# Stepwise substitutions in a nanobody against NrdH

The target was the glutaredoxin-like protein NrdH from Eubacteriales.

Target sequence: MEKVIVYTSNSCTYCTAVKNYLKQNDVEFEERNVSKPEYRKELINLGFMSVPVLKIGDEVIKGFDINAINNSLGL

Starting nanobody (VHH), numbered sequentially rather than by an antibody scheme: QVQLAESGGGLVQPGGSLRLSCSASGGLDSLDGVGWYRQAPGKQRELVASILLKWGPGTNYADSVKGRFTISRDNVEKRVYLEMNNLKPEDTAVYYCNAERGFFDYWGQGTQVTVSS

Structure prediction before any mutation:
């Protein structure tokens, strides 16, 4: 199974929605909150300036894009 | 809805400098970040530099511009700048300001930068 990373921030409604969706589908993930400088650096180096962002293996998905998430995870 | 305006483009000789400016309707306070992109004729649009405006400091630069270009914000003037030094002919392109707020991307109209002898 591909490693799933979710970049989030505090008080982020769409971040919560993504995490709930992954939990509902029994998908394990690592949360990386951009309040920490190292995770902010990861986010901007990936080419994004907003959250949530999912990294699934080598694929990167901006936002709560259900179709992209399903295709990447085989759901 | 955010409207972006770029300024500061023009014609310059190799080795010269320009400073691009980007302003956003309503200011910068609601934006997550601002980026500068460029597109040369016949090429794909590419990221030049980006700056986070939320959660704390963060900048990123394309390898081709590191050490020559600096992105910054001015909280008083409510602008993001791209300071371009030691310009080269390969920097010739239309430069676009991009801003992000959540799931929304906003783009300016672009400003032409031409580096030619």
């Amino acid at each position: 199974m591909e490693k799933v990373i979710v970049y989030t921030s505090n008080s982020c409604t769409y971040c919560t929605a993504v995490k709930n969706y992954l939990k509902q589908n029994d998908v394990e993930f690592e949360e990386r909150n951009v309040s920490k400088p190292e995770y902010r650096k990861e986010l901007i180096n990936l080419g994004f300036m907003s959250v949530p962002v999912l990294k699934i293996g080598d694929e990167v998905i901006k936002g709560f894009d259900i179709n992209a998430i399903n295709n990447s995870l085989g759901l | 809805q955010v409207q972006l305006a770029e300024s500061g483009g023009g014609l310059v000789q190799p080795g010269g400098s320009l400073r691009l400016s980007c302003s956003a309707s309503g200011g910068l306070d609601s934006l997550d970040g601002v980026g500068w992109y460029r597109q040369a004729p016949g090429k794909q649009r590419e990221l030049v530099a980006s700056i986070l405006l939320k959660w704390g400091p963060g900048t990123n630069y394309a390898d081709s511009v590191k050490g020559r270009f600096t992105i910054s914000r001015d909280n008083v003037e409510k602008r993001v700048y791209l300071e371009m030094n030691n310009l080269k002919p390969e920097d010739t392109a239309v430069y676009y300001c991009n801003a992000e707020r959540g799931f929304f991307d906003y783009w300016g109209q672009g400003t032409q930068v031409t580096v030619s002898s």

Every structure and outcome described here came from computational prediction, and none was confirmed by experiment.

## Step 1: K54A

Provided K54A was present, the binder's predicted hold on the target tightened relative to the starting design, the first reference. In the binder's CDR2 loop, K54 had only grazed target R40, and alanine did the same. Elsewhere, binder S50 gained packing against target M49, while binder W55 lost its packing on target R40, G102 its backbone hydrogen bond to target S50, and D105 its salt bridge with target K62.

These contacts did not readily explain the gain, though removing a positive charge near an arginine may have eased repulsion. K54A was carried forward in the new reference.

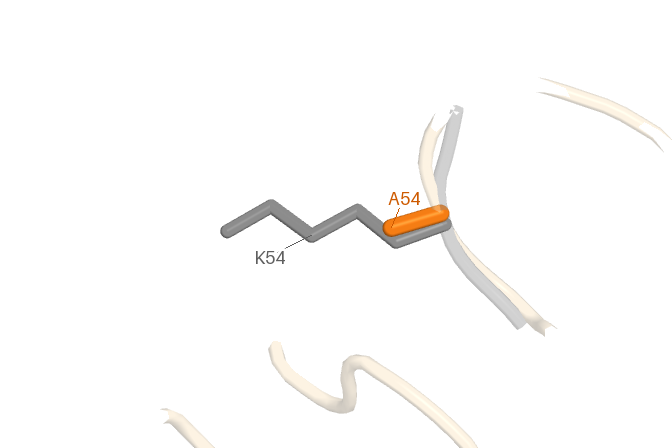
Close-up of K54A, with the old side chain gray and the new one orange; target residues, blue in close-ups, are too distant to appear here. These views use one predicted model apiece and draw its polar contacts as dashes; the description keeps to bonds found in a majority of the models.

## Step 2: L52V + G56M

Swapped into the reference, L52V + G56M severely impaired predicted binding. L52 in CDR2 had rested against target R40, I44 and M49, while G56 had brushed R40. The variant could not be placed reliably on the target, so its contacts were unknown.

Valine may have failed to reproduce leucine's fit, or methionine may have restricted a loop that needed glycine's flexibility. The two effects could not be separated, and neither substitution was kept.

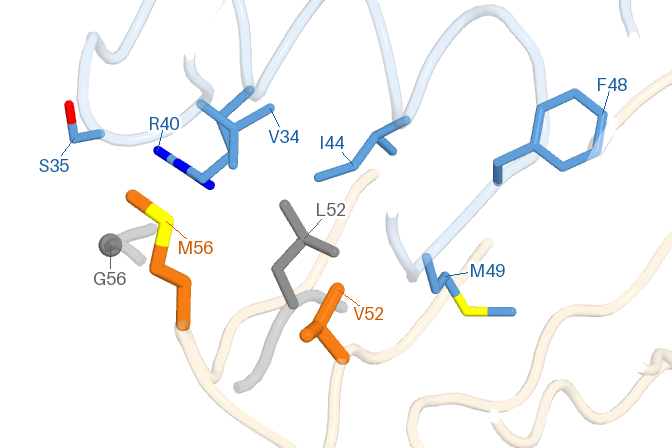
Close-up of L52V + G56M, with target residues including R40, I44 and M49.

## Step 3: V34D + S50T + W55K

In comparison to the reference, the binder carrying V34D + S50T + W55K showed a large loss of predicted affinity. Binder V34 in CDR1 had lain at the edge of target M49, and binder S50 in CDR2 had packed against it. W55 had spread across target S9, V34, M49, S50 and V51, and made a backbone hydrogen bond to R40.

No trustworthy complex emerged. Replacing a broad aromatic ring with lysine and putting aspartate near a methionine were both plausible costs, but no single substitution could be blamed. The reference stood.

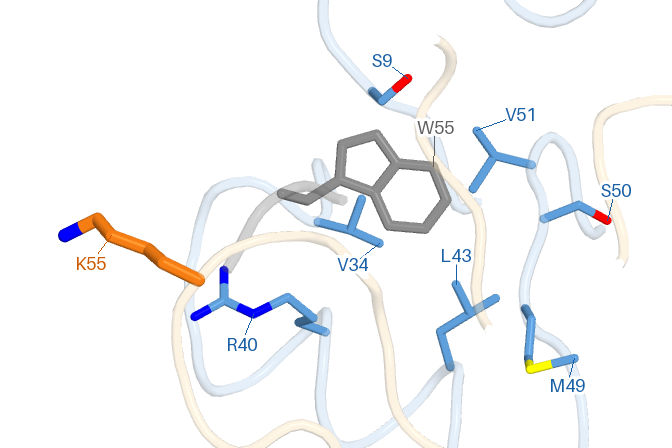
Close-up of W55K laid onto the reference pose, with target S9, V34, R40, M49, S50 and V51.

## Step 4: F103T

F103T was worth a look, because it left predicted binding about the same. In CDR3, F103 had covered target Y14, P52 and G63, whereas the smaller threonine reached only Y14. This suggested that the ring's contacts with P52 and G63 added little, and that the position did not require an aromatic side chain. The reference kept F103.

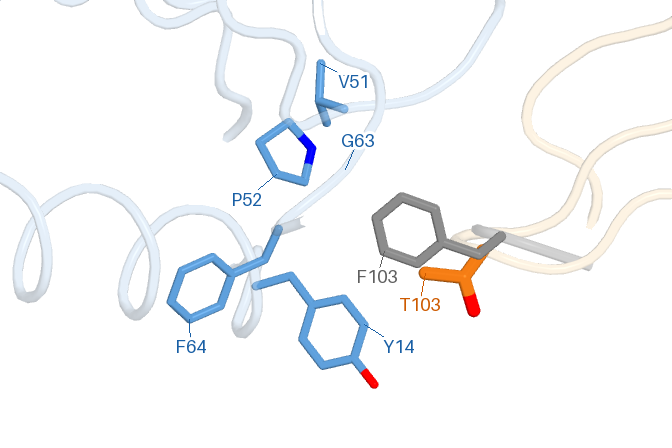
Close-up of F103T, with target residues including Y14, P52 and G63.

## Step 5: P57H

With P57H present, the binder's modelled hold on the target loosened. Both proline and histidine at this CDR2 position made a backbone hydrogen bond to target R40, so the contacts did not account for the loss. Proline restricts the backbone and may have held the loop in a useful shape. P57 was retained.

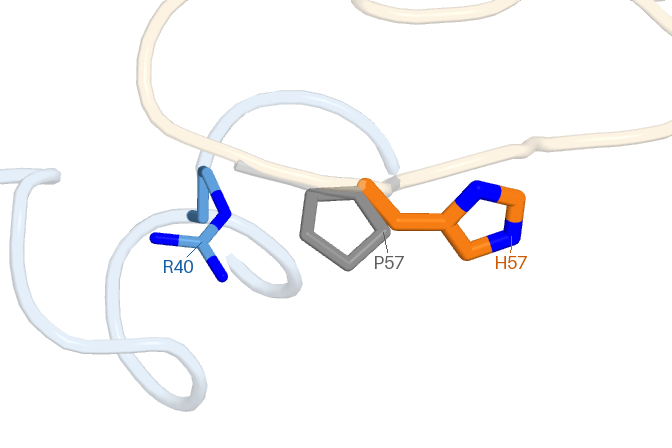
Close-up of P57H beside target R40.

## Step 6: V34K + I51V + L52I

Introduced into the reference, V34K + I51V + L52I sharply weakened predicted binding. Binder V34 had made only glancing contact with target M49, and binder I51 with I44 and M49, while L52 had packed against R40, I44 and M49. The variant had no dependable binding orientation.

Isoleucine is as large as leucine but branches closer to the backbone, which could have spoiled the fit. A charge at binder position 34 was another possible cause. All three substitutions were dropped.

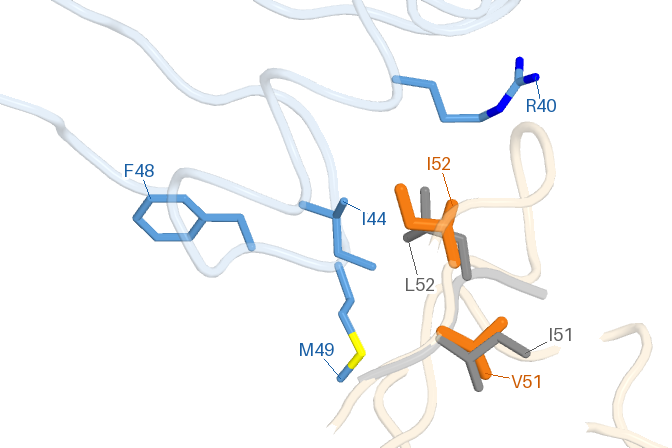
Close-up of I51V + L52I laid onto the reference pose, with target R40, I44, F48 and M49.

## Step 7: L52Y

Compared with the reference, the binder carrying L52Y showed a steep fall in predicted affinity. Where leucine had nestled among target R40, I44 and M49, tyrosine left the binder without a convincing position on the target.

Because this substitution came alone, it showed that position 52 was sensitive in its own right. A rigid ring with a polar tip probably suited this largely nonpolar patch less well than leucine did. The reference was unchanged.

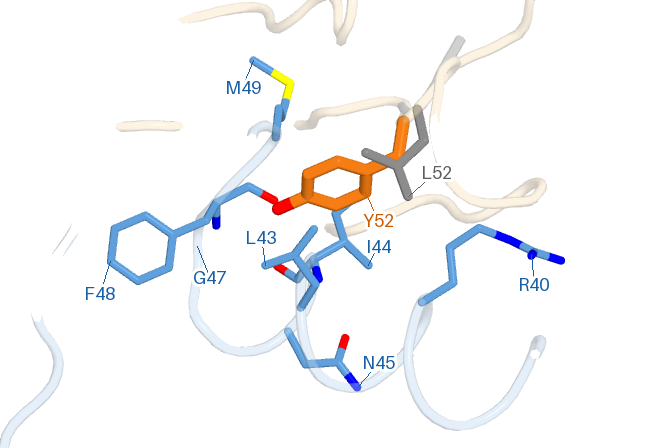
Close-up of L52Y laid onto the reference pose, with target residues including R40, L43, I44 and M49.

## Step 8: G58I + T59G + E100I

G58I + T59G + E100I deserved attention, because it greatly impaired computed binding. In CDR2, G58 had skimmed target I44, and T59 had skimmed I44 and N45. In CDR3, E100 had packed against target M49 and formed a salt bridge with K62.

The new complex was too uncertain to read. Isoleucine could not have supplied that salt bridge, but shifting a glycine along CDR2 might also have disturbed the loop. None of these substitutions was carried forward.

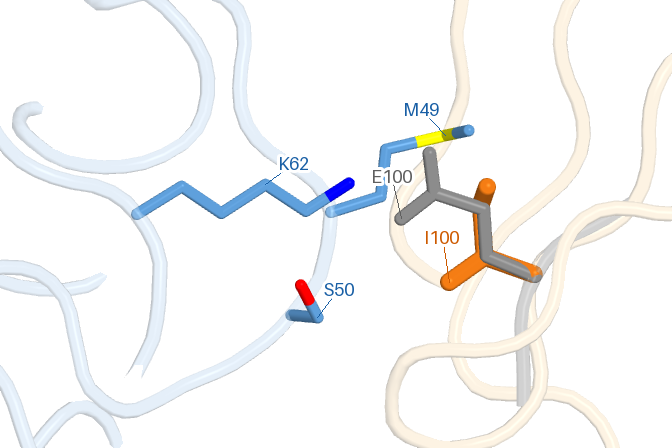
Close-up of E100I laid onto the reference pose, with target M49, S50 and K62.

## Step 9: L31F + G58Y + E100D

When L31F + G58Y + E100D was present, the binder's predicted grip loosened greatly. Position 31 in CDR1 made no consistent target contact before or after. Y58 reached target P37, R40 and K41, where glycine had only grazed I44. D100 kept the contacts with target M49 and K62 and added a hydrogen bond to target S50.

Binder D32 also gained packing on target S50, and W55 exchanged target M49 for R40 and L43. However, P57 lost its backbone hydrogen bond to target R40, and framework residue N60 lost its hydrogen bond to the backbone of target I44. The tyrosine may have pushed CDR2 out of place, although it was not tested alone. The reference stood.

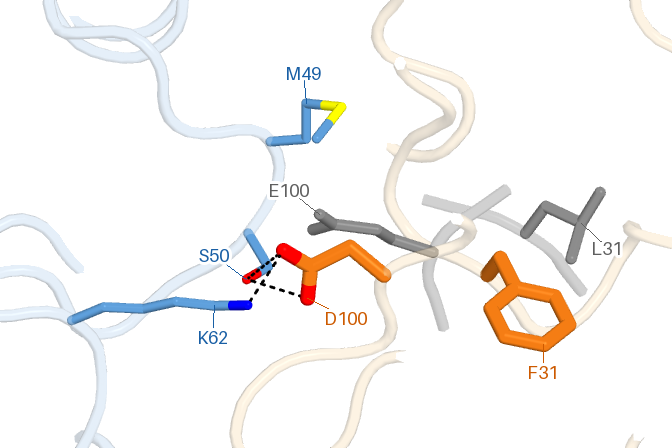
Close-up of L31F + E100D, with target M49, S50 and K62.

## Step 10: L52F + E100D

Swapped into the reference, L52F + E100D strongly impaired modelled binding. F52 kept leucine's contacts with target R40, I44 and M49 and added L43. D100 again held target M49 and K62 and hydrogen-bonded to target S50, against which binder D32 also packed.

The contacts alone gave no reason for so large a loss. Given the result for L52Y, a poorly accommodated ring at position 52 was the likelier cause. Touching more of the target did not guarantee a better fit, and the pair was discarded.

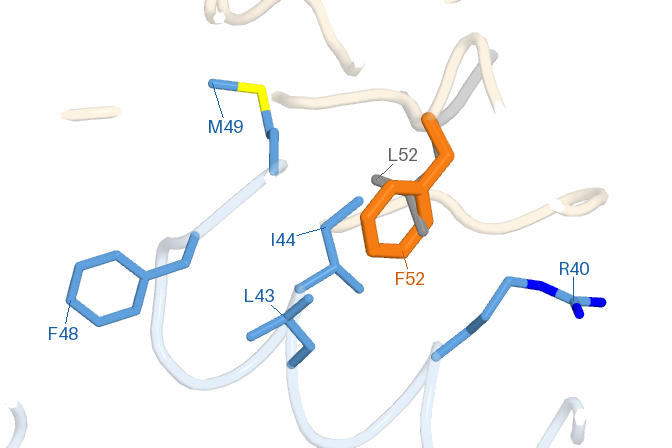
Close-up of L52F, with target R40, L43, I44, F48 and M49.

## Step 11: G58A + F103I + D105S

In comparison to the reference, the binder carrying G58A + F103I + D105S showed a gain in predicted affinity. A58 packed against target R40 and I44, where glycine had scarcely reached I44. I103 kept target Y14 but gave up P52 and G63, and position 105 in CDR3 had no lasting target contact in either form. Binder W55 regained its packing on target R40, and T59 gained a backbone hydrogen bond to target K41.

A methyl group may have settled CDR2, isoleucine may have suited the Y14 ring, or serine may have acted indirectly. This step could not distinguish among them. All three substitutions entered the new reference.

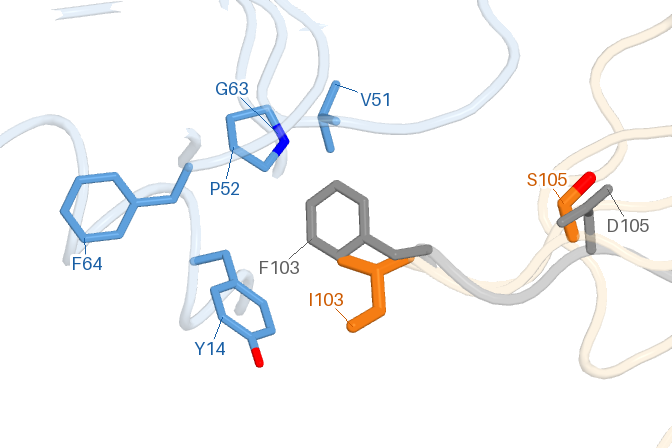
Close-up of F103I + D105S, with target residues including Y14, P52 and G63.

## Step 12: G102E

G102E merited a look, because it hardly moved predicted binding. G102 in CDR3 had lightly touched target S50, and glutamate made a backbone hydrogen bond to it. Meanwhile, binder W55 lost its packing on target M49, and T59 lost its bond to target K41. The gain and losses may have roughly cancelled, and the reference kept glycine.

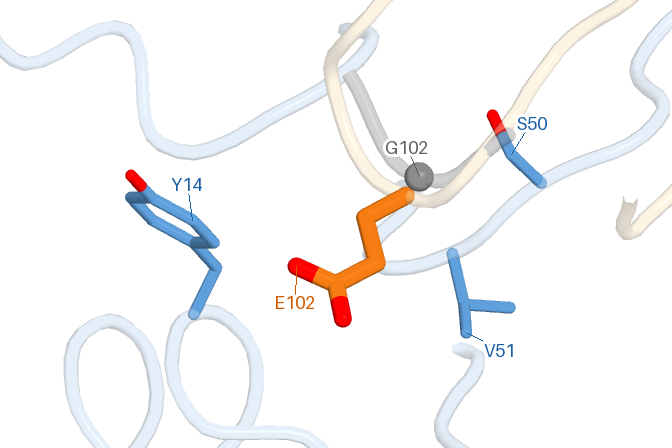
Close-up of G102E, with target Y14, S50 and V51.

## Step 13: A58F + E100D

Provided A58F + E100D was present, the binder's hold was predicted to loosen. F58 packed against target P37, R40 and K41 but gave up alanine's contact with I44. D100 preserved glutamate's interactions with target M49, S50 and K62, and both it and binder D32 gained packing on target S50. Binder W55 lost contact with target M49, and T59 lost its bond to target K41.

As in step 9, a ring at position 58 came with losses elsewhere in CDR2, which suggested that bulk there was the problem. Neither substitution was adopted at this step.

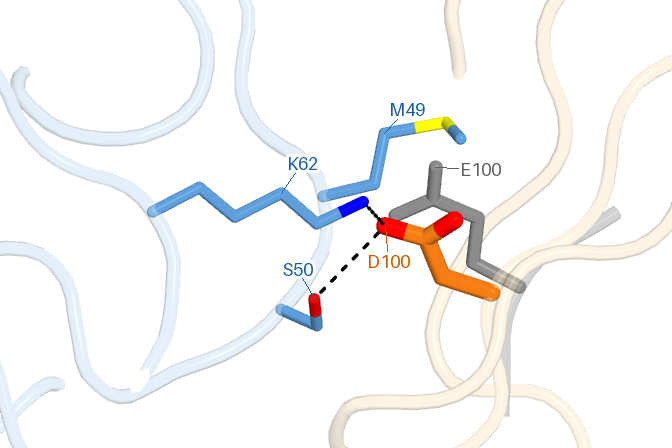
Close-up of E100D, with target M49, S50 and K62.

## Step 14: A58G

Placed in the reference, A58G did not appreciably alter predicted binding. The return to glycine reduced the packing on target R40 and I44 to a faint touch on I44, and binder T59 lost its bond to target K41.

Those contacts therefore seemed dispensable, and the gain in step 11 probably owed more to F103I, D105S or both. A58 stayed in the reference.

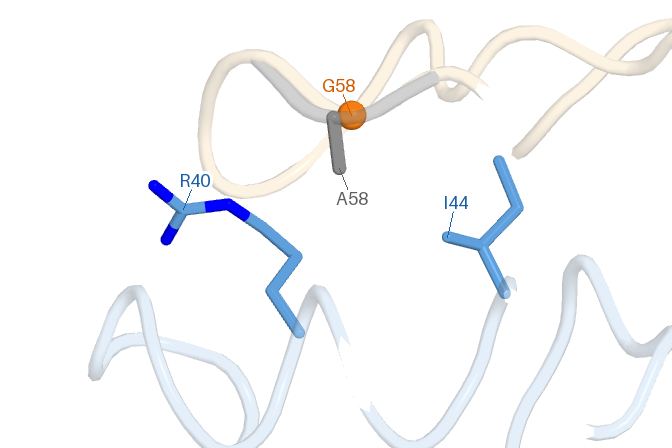
Close-up of A58G, with target R40 and I44.

## Step 15: E100D + G102E

Relative to the reference, the binder carrying E100D + G102E showed higher predicted affinity. D100 retained the packing on target M49, the hydrogen bond to target S50 and the salt bridge with K62, and it added packing on target S50. That same serine gained a backbone hydrogen bond from E102 and packing from binder D32. This time, the CDR2 contacts lost in step 12 survived.

Since G102E alone had been neutral, E100D appeared to make the difference, by itself or in partnership with E102. The shorter aspartate may have drawn CDR3 closer while preserving the charge pair. Both substitutions joined the reference.

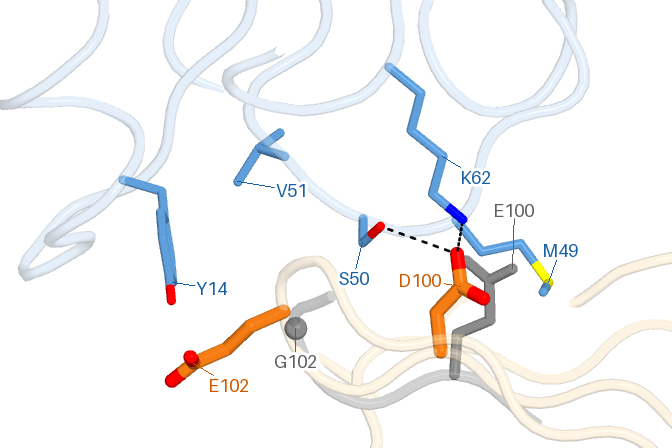
Close-up of E100D + G102E, with target Y14, M49, S50, V51 and K62.

## Step 16: G33P + V34S + A58R

G33P + V34S + A58R was worth examining, because it severely reduced predicted binding. Binder G33 and V34 in CDR1 had sat at the fringe of target M49, and A58 had rested on target I44. No reliable arrangement of the complex was found.

Proline and serine could have altered the shape of CDR1, while arginine would have brought bulk and positive charge near target R40 and K41. The cause remained unresolved, and the reference stood.

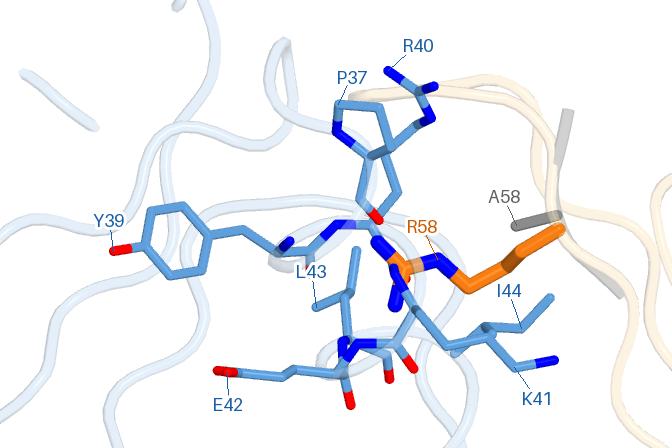
Close-up of A58R laid onto the reference pose, with target residues including P37, R40, K41 and I44.

## The final design and what the predictions favored

The best design was the reference from step 15, carrying K54A + G58A + E100D + G102E + F103I + D105S. It was predicted to bind far better than the starting nanobody, and its interface was modelled with confidence.

Final sequence: QVQLAESGGGLVQPGGSLRLSCSASGGLDSLDGVGWYRQAPGKQRELVASILLAWGPATNYADSVKGRFTISRDNVEKRVYLEMNNLKPEDTAVYYCNADREIFSYWGQGTQVTVSS

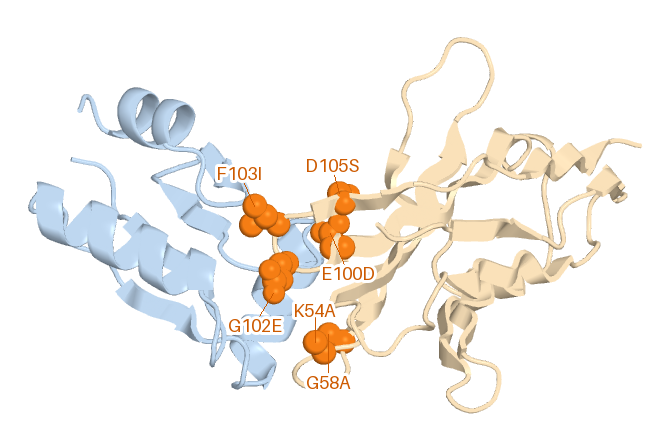
The whole final complex, with the target pale blue, the binder pale orange and the side chains that differ from the start as orange spheres.

The predictions favored a closely fitted, largely nonpolar CDR2. Binder L52 lay against target R40, I44 and M49, with binder S50 also touching I44 and M49. The broad ring of W55 covered target S9, V34, R40, S50 and V51, although its importance was never tested alone. Alanine was preferred to lysine at binder position 54 and proline to histidine at 57, and either alanine or glycine served at 58. Framework N60, never varied, hydrogen-bonded to the backbone of target I44.

In CDR3, the predictions favored an acidic residue at position 100 to engage target M49, S50 and K62, with aspartate alongside E102 faring best. Binder D32 supported this contact from CDR1 by packing on target S50. Position 103 touched target Y14 in every form tried and did not need a ring.

The clearest things to avoid were replacing binder L52 and adding bulk at position 58, since every variant that did either lost predicted affinity. Charged or polar residues at binder position 34, lysine at 55 and loss of the acid at 100 also appeared only in much poorer designs, though, like bulk at 58, always alongside other substitutions.